Mutating a minibinder against chorismate dehydratase

The target was a chorismate dehydratase from Chloroflexota, possibly a single domain of the protein.

Target sequence: MPIKVGRTPYLSSEPMYFDMEKRGIQVEELPPNEMLSAISEGRLQGGLVPLVDTFDLAEDLRTVSAFCLATVSTAVSVKFHSKASIEELARTSVAVPADAPTAVRLLQVLLSVKNSVIPAAYVSPDEPHDAQLMVGNLGLRHRRGLRGFEHTYDLGEEWSRWTSLPFVFARWVLRTDVERQDALIIEDSLYTSLQDWADGLYRVSGPSDRVPVHPQEIHQYTQGLRYFMGVPEERSVALFQKYLGQLSEG

The starting design, a 64-residue minibinder: MSPRLRLLFFIFDIHAGLYAFMLAKYAASGFRSPHWRRRLERAGRKLDRAGERVEAQIEREARQ

Predicted complex (target, then binder):
């Protein structure tokens, strides 16, 4: 049976998967909100799972080493566009995407815990709303603003400004029943993918090849990403979990 | 810091993280796994090369 893993359809996930198909690993693209269930049901052996879905993993699942997707500060692709300032959003409708659970929970923490603001409702983007969270490729496309919405907030930047910590959006998860040899192949491919992807960046910046592959702004976005859980990332996850507990208390 | 130097430090930081992880894997094997030893040695060479590129760029910018 071929090794099968899931990736999200975002530019930010590319570095960890860079070499996987070359190594014979099948990579299925699916939305972040479907990732954990696909792994839990055994359809996929592993993948990059939204952080909030990793807090209560069943015993047949585990995180893979310290592999994560985090932002140092500006997330660029996680933008909150609003007709009014955050402080004025009480009793308003706030649109959120269905497929980005960690970003939605981060928005809720920033509104409720940081700013003491409770919207009247969280709605789909297709319903009338006074503010909208855009994540991933849509967030990146509209990173500079959204027509009709005078205020734009970057949720990574809002978190780092408030806490002085990076924010962790996702962690790599693997089934514990994956054969030892296959688990080694998967983990090794994560390391070699990052290694080879990083080496590819020299061609963009090297003295002999200045032909841009990405606009300057996309390069700044990429350089704000981190792929390993260090001490600041661990502290951030713990703090975020603490604040999530405050949302449920009230 | 120039945009180019910032990029070279970013690449260096990725290779430094990879080196640290591969060292941890090798250590967890009791320093016995040939697989993780080979990965660690390769990561060390890439980290050294990344450091040399940072140093060369610092020197180049100092001459300008």
């Amino acid at each position: 049976m071929p090794i099968k893993v899931g990736r999200t359809p975002y530019l930010s996930s590319e570095p960890m998967y860079f070499d996987m198909e070359k190594r014979g690993i099948q990579v299925e693209e699916l939305p972040p909100n479907e990732m954990l269930s696909a792994i839990s049901e055994g359809r996929l052996q592993g993948g990059l799972v939204p952080l909030v879905d990793t807090f209560d993993l069943a015993e047949d699942l585990r995180t893979v080493s310290a592999f994560c997707l985090a932002t140092v500060s500006t997330a660029v692709s996680v933008k909150f566009h609003s007709k009014a300032s955050i402080e004025e959003l009480a009793r308003t409708s706030v649109a959120v995407p269905a497929d980005a659970p960690t970003a939605v929970r981060l928005l809720q923490v920033l509104l409720s815990v940081k700013n003491s603001v409770i919207p009247a409702a969280y709605v789909s983007p297709d319903e009338p709303h006074d503010a909208q969270l855009m994540v991933g490729n849509l967030g990146l496309r509209h990173r500079r603003g959204l027509r009709g919405f005078e205020h734009t907030y970057d949720l990574g930047e809002e978190w780092s400004r408030w806490t002085s910590l990076p924010f962790v959006f996702a962690r790599w998860v693997l089934r514990t029943d994956v054969e030892r040899q296959d688990a080694l192949i998967i983990e090794d491919s994560l390391y070699t993918s990052l290694q080879d992807w990083a080496d590819g960046l020299y061609r963009v910046s090297g003295p002999s090849d200045r032909v841009p592959v990405h606009p300057q702004e996309i390069h700044q976005y990429t350089q704000g990403l981190r792929y390993f859980m260090g001490v600041p990332e661990e502290r951030s996850v713990a703090l975020f979990q603490k604040y999530l507990g405050q949302l449920s208390e009230g | 810091m120039s945009p180019r130097l910032r990029l070279l430090f970013f690449i260096f930081d990725i290779h430094a993280g990879l080196y640290a992880f591969m060292l941890a894997k090798y250590a967890a094997s009791g320093f016995r796994s040939p697989h993780w030893r080979r990965r660690l040695e390769r990561a060390g060479r890439k980290l050294d090369r990344a450091g040399e590129r940072v140093e060369a760029q610092i020197e180049r910018e100092a001459r300008q």

The site was largely helical, running from target L184 to Y202, and was bordered by target S65, A66 and the stretch from T222 to F228. Two binder helices lay against it. All structures and changes in binding described here were computed, not measured. Each round mutated the template, meaning the best design so far, and was judged against it.

Round 1. Under K25→R and H35→R, predicted affinity moved sharply downward. In the template, K25 on the first helix formed a salt bridge with target E187, and H35 on the second hydrogen-bonded to target D188. Arginine might seem to suit both acidic partners, but the variant could not be placed reliably, leaving the cause unclear.

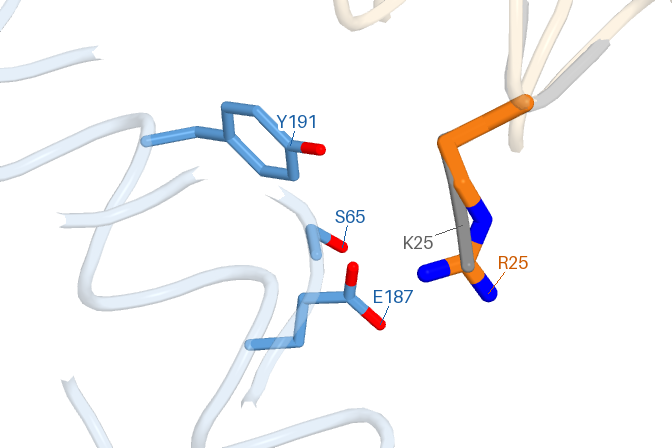
K25→R, laid onto the earlier design's pose near target S65, E187 and Y191, with the old side chain gray, the new one orange and target residues blue. Here and below, any dashes link polar atoms that lie close in one sampled model; a bond that most other predictions lack is treated as absent in the text.

Round 2. For L7→I with A43→L, the model expected binding to fall steeply. Position 7, early in the first helix, traded target L201 and Q223 for V204 and I218, while the larger side chain at 43, on the second helix, still only grazed the target. Binder H35 and W36 also lost contacts, hinting that the whole binder had shifted.

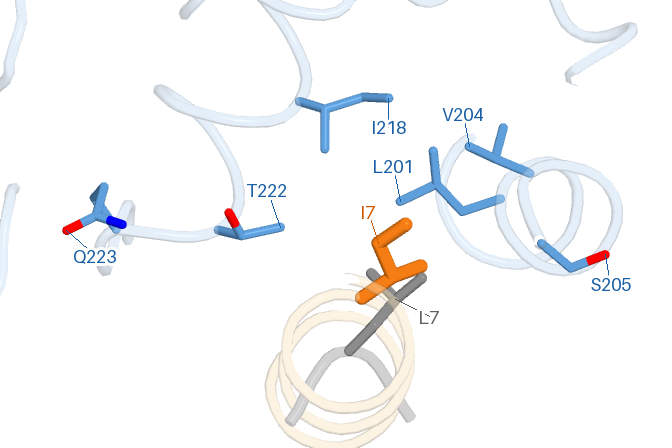
L7→I among target L201, V204, I218 and Q223.

Round 3. Next to the template, the F10→Y, H15→R variant was predicted to bind about equally well. On the first helix, Y10 kept the phenylalanine's packing and added hydrogen bonds to the backbone of target T222 and L225. R15 turned a hydrogen bond with target D199 into a salt bridge. Binder I14, however, came away from target W197 and A198, perhaps offsetting these gains.

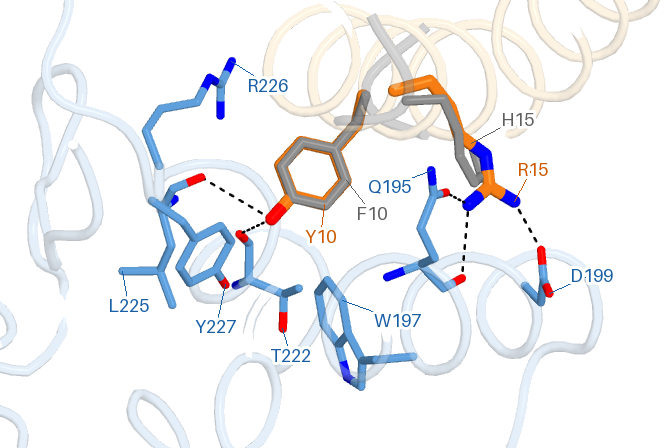
F10→Y and H15→R with target Q195, D199, T222 and L225.

Round 4. Under F10→L and I14→V, modelled affinity dropped heavily. F10 had rested against target W197, L201, T222 and Q223, and I14 against W197 and A198. The variant had no dependable pose. Shrinking neighboring hydrophobic side chains together plausibly left this patch underfilled, though neither could be blamed alone.

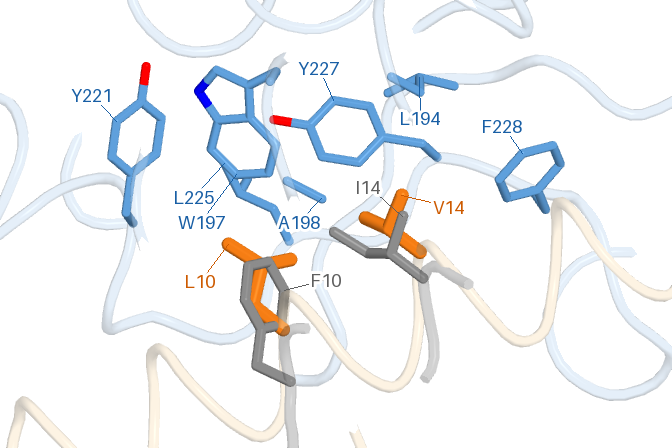
F10→L and I14→V near target W197, A198 and Y227.

Round 5. For H35→F, the model expected binding to hold roughly steady. Phenylalanine gave up the hydrogen bond to target D188, but still lay against that residue and also reached target L184. Nonpolar contact apparently compensated for the polar one. The template stayed unchanged.

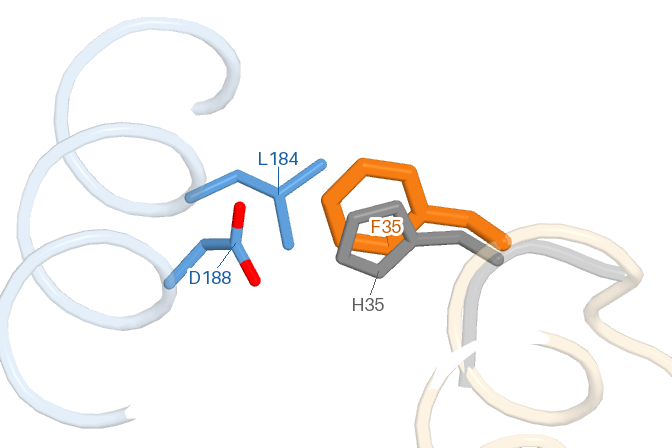
H35→F beside target L184 and D188.

Round 6. Compared with the template, the W36→Y variant bound about as well in the prediction. Tryptophan, on the second helix, had covered target L184 and Y191, whereas the smaller tyrosine merely brushed L184. Binder H35 and R42 lost polar contacts too. The contacts did not explain why this cost so little.

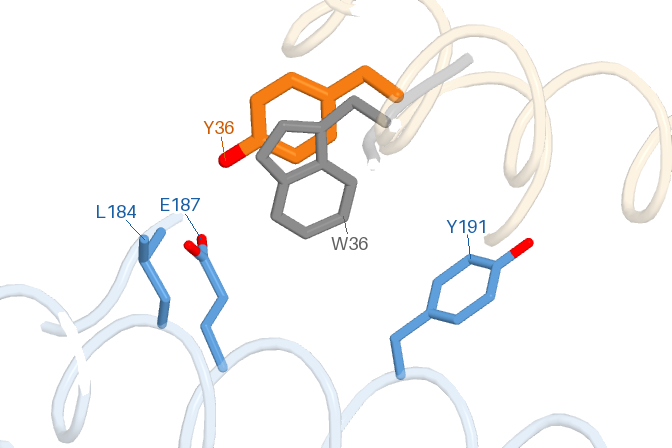
W36→Y near target L184, E187 and Y191.

Round 7. Under I14→E, computed affinity moved far downward. Isoleucine had packed against target W197 and A198, while glutamate made only glancing contact with A198 and the nearby loop. A carboxylate is costly to take out of water, and this nonpolar patch probably offered little in return.

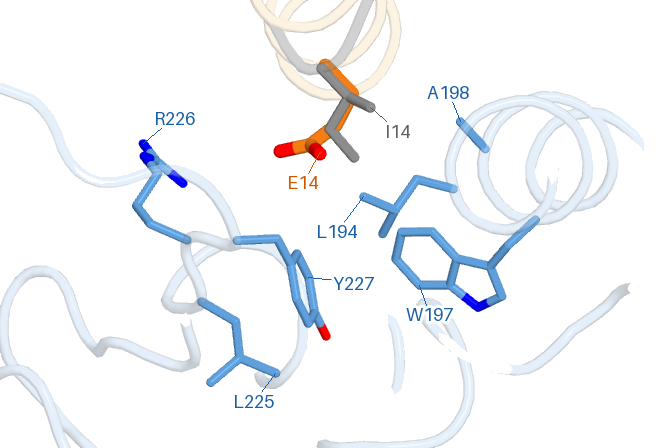
I14→E near target W197, A198 and the L225–Y227 loop.

Round 8. For F21→Q, the model expected binding to rise. Phenylalanine, on the first helix, had touched target A66 and Y191. Glutamine kept Y191 and exchanged A66 for F228, while binder R42 lost its salt bridge to target D196. The slimmer, flexible side chain may have fitted better beside these aromatic rings. This variant became the template.

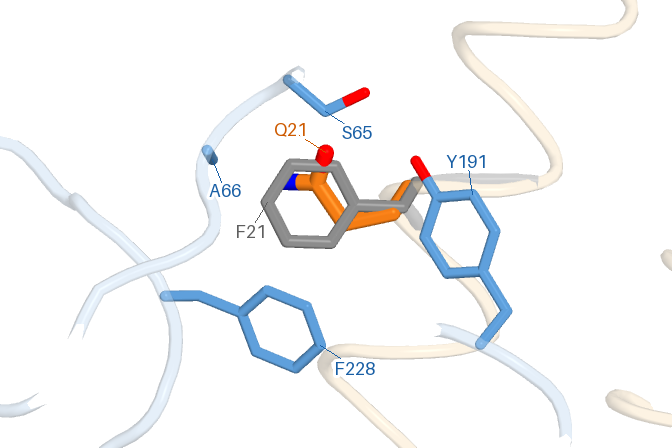
F21→Q among target A66, Y191 and F228.

Round 9. Next to the new template, the I11→L, G17→L variant was predicted to bind much worse. L17 added packing against target F228, but position 11 slid from target L201 toward A198, and binder F10 and I14 both lost hydrophobic contacts. Either the changed branching or the added bulk could have unseated the first helix.

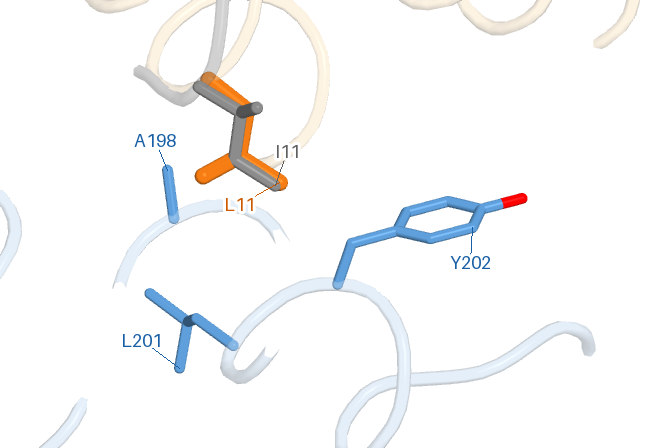
I11→L with target A198, L201 and Y202.

Round 10. Under F10→Y and H35→F, predicted affinity moved upward. Y10 retained its ring contacts, reached target R226, and hydrogen-bonded to target Y227 and the backbone of T222 and L225. F35 again lay on target L184 and D188. Each had appeared earlier without a gain, but before F21→Q was in place, so credit could not be divided. Both entered the template alongside Q21.

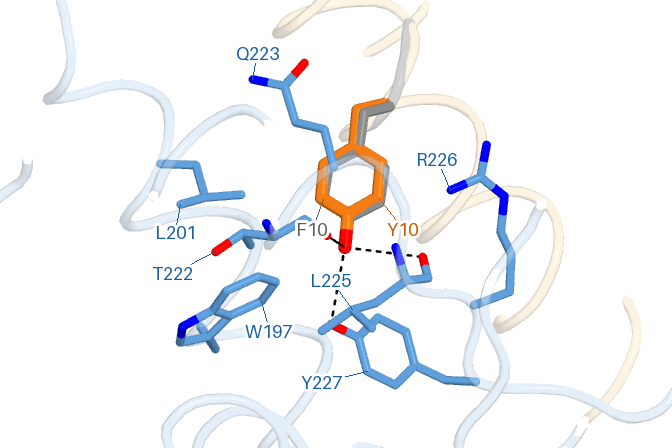
F10→Y with target W197, L201, T222, L225, R226 and Y227.

Round 11. For L7→I with R39→L, the model expected a large fall in binding. I7 left target L201 for S205. On the second helix, L39 still touched target D188 but could not form the arginine's salt bridge. Isoleucine at 7 had now abandoned L201 twice, although a second mutation obscured its effect each time.

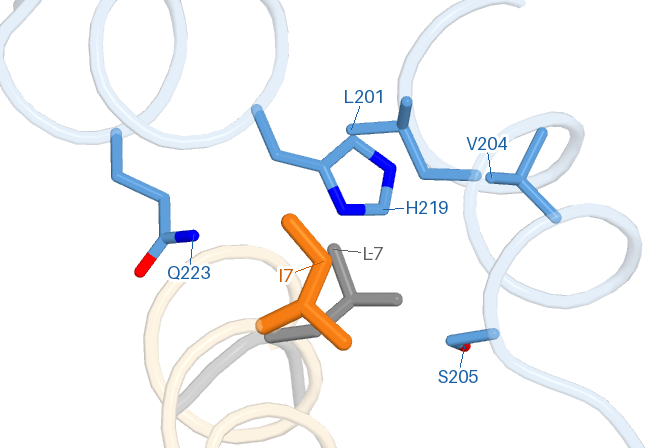
L7→I near target L201, V204 and S205.

Round 12. Against the template, the M22→A, K25→E variant bound far worse in the model. A22, on the first helix, still met target Y191, but binder Q21 lost its contact there. E25 kept a hydrogen bond to target S65, yet put a negative charge beside target E187, probably replacing attraction with repulsion.

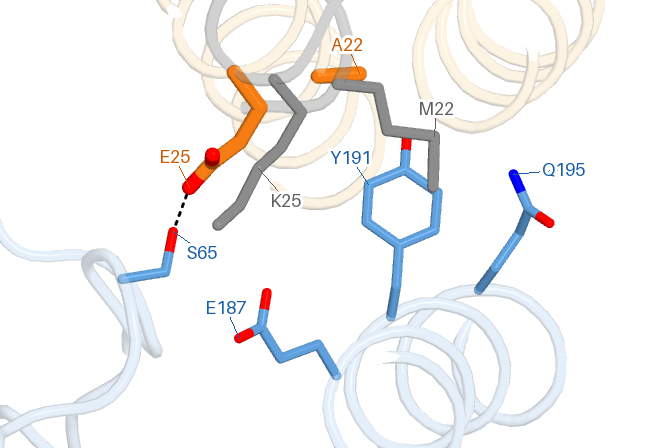
K25→E and M22→A near target S65, E187 and Y191.

Round 13. Under R39→L alone, predicted affinity moved steeply downward. Leucine removed a positive charge from the vicinity of target R23, but also removed the salt bridge to target D188. Binder R42 switched from target D196 to D188, evidently without making up the loss. The arginine's pairing seemed to outweigh any repulsion, and this mutation could have accounted for round 11.

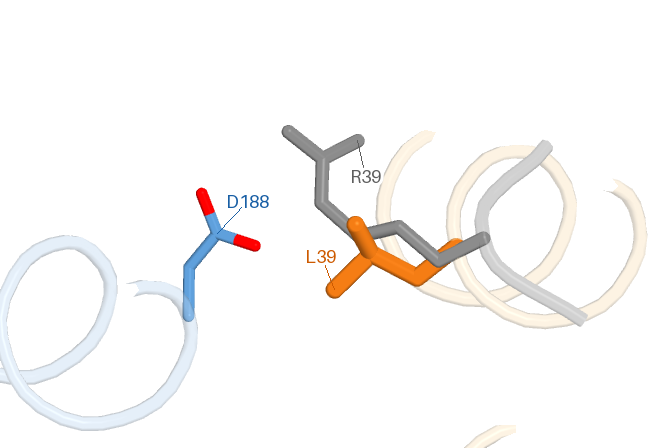
R39→L beside target D188.

Round 14. For K25→E with R39→L, the model expected binding to fall a long way. The salt bridges these positions had made to target E187 and D188 disappeared, and E25 only skimmed target S65 and Y191. Binder Y10 also lost its hydrogen bond to target Y227. Since R39→L was so costly alone, the share of K25→E remained uncertain.

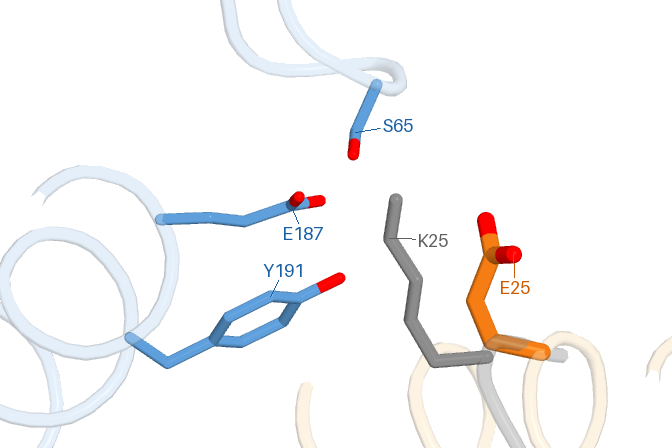
K25→E near target S65, E187 and Y191.

Round 15. Next to the template, the I11→M variant was predicted to bind worse. Methionine kept target L201 and Y202 and reached D199, but binder L8 lost target Y202 and binder I14 lost target L194. The longer, more flexible chain may have disturbed neighbors that the compact isoleucine accommodated.

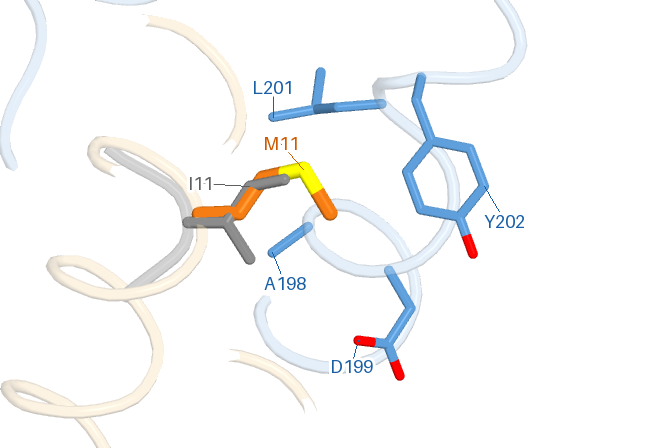
I11→M with target D199, L201 and Y202.

Round 16. Under R39→L and E52→R, computed affinity moved downward. L39 hardly reached target D188, and the salt bridge was again missing. Position 52, farther along the second helix, had no lasting target contact before or after. The decline was milder than with R39→L alone, which the contacts did not explain.

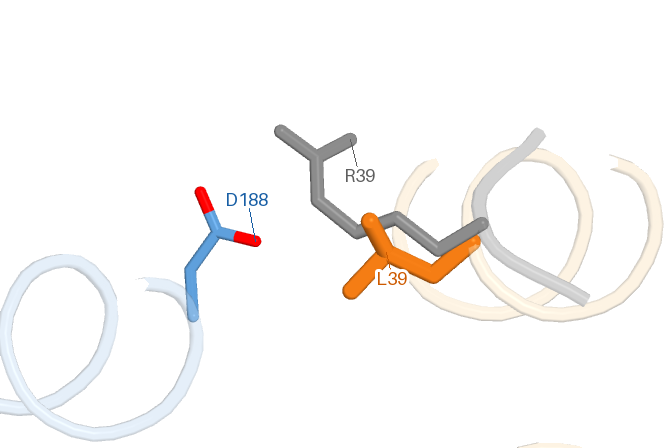
R39→L near target D188.

Round 17. For M22→A, the model expected binding to fall. Alanine still touched target Y191, but binder Q21 came off that ring and binder W36 came off target L184. Methionine's bulk probably supported the surrounding packing. The loss was smaller than in round 12, suggesting that K25→E had added its own penalty there.

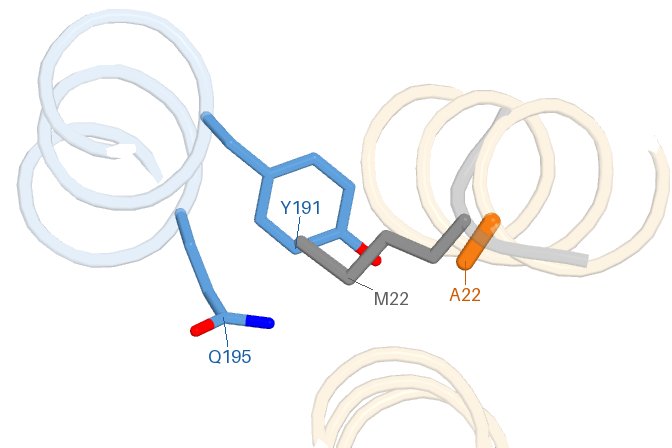
M22→A beside target Y191 and Q195.

The best design overall came from round 10 and carried F10→Y, F21→Q and H35→F. Its modelled interface was confident, and it was predicted to bind far better than the starting design.

Final sequence: MSPRLRLLFYIFDIHAGLYAQMLAKYAASGFRSPFWRRRLERAGRKLDRAGERVEAQIEREARQ

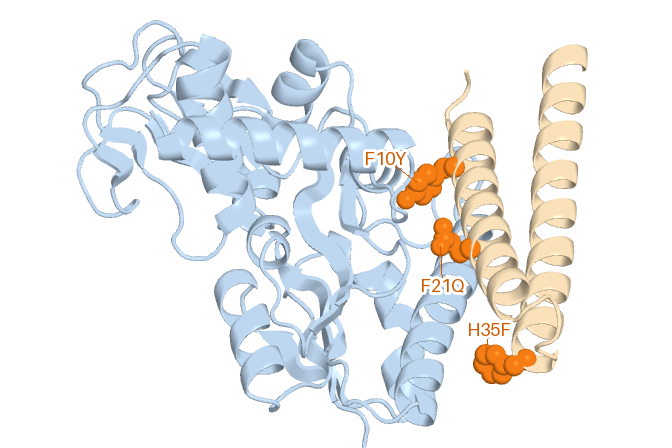
The whole final complex, with the target pale blue, the binder pale orange and the side chains that differ from the start as orange spheres.

The predictions favored a first helix with closely fitted hydrophobic side chains: binder L7, I11 and I14 against target L194, W197, A198, L201 and Y202, with L18 and M22 covering target Y191. Binder position 10 suited a tyrosine, whose ring packed while its hydroxyl could reach the neighboring target loop, and position 21 did better with glutamine than phenylalanine. On the second helix, F35 was favored in combination with Y10, and position 36 tolerated either tryptophan or tyrosine.

The predictions also favored positive charges facing the target's acidic residues, most clearly binder R39 at target D188 and probably binder K25 at target E187. Binder R42 and K46 paired with target D196 and D199 but were never mutated. The changes to avoid, by these predictions, were glutamate at binder position 14 or 25, leucine at 39, methionine at 11 and alanine at 22. Isoleucine at 7 and smaller side chains at 10 and 14 also fared badly, though they were tested only in paired mutations.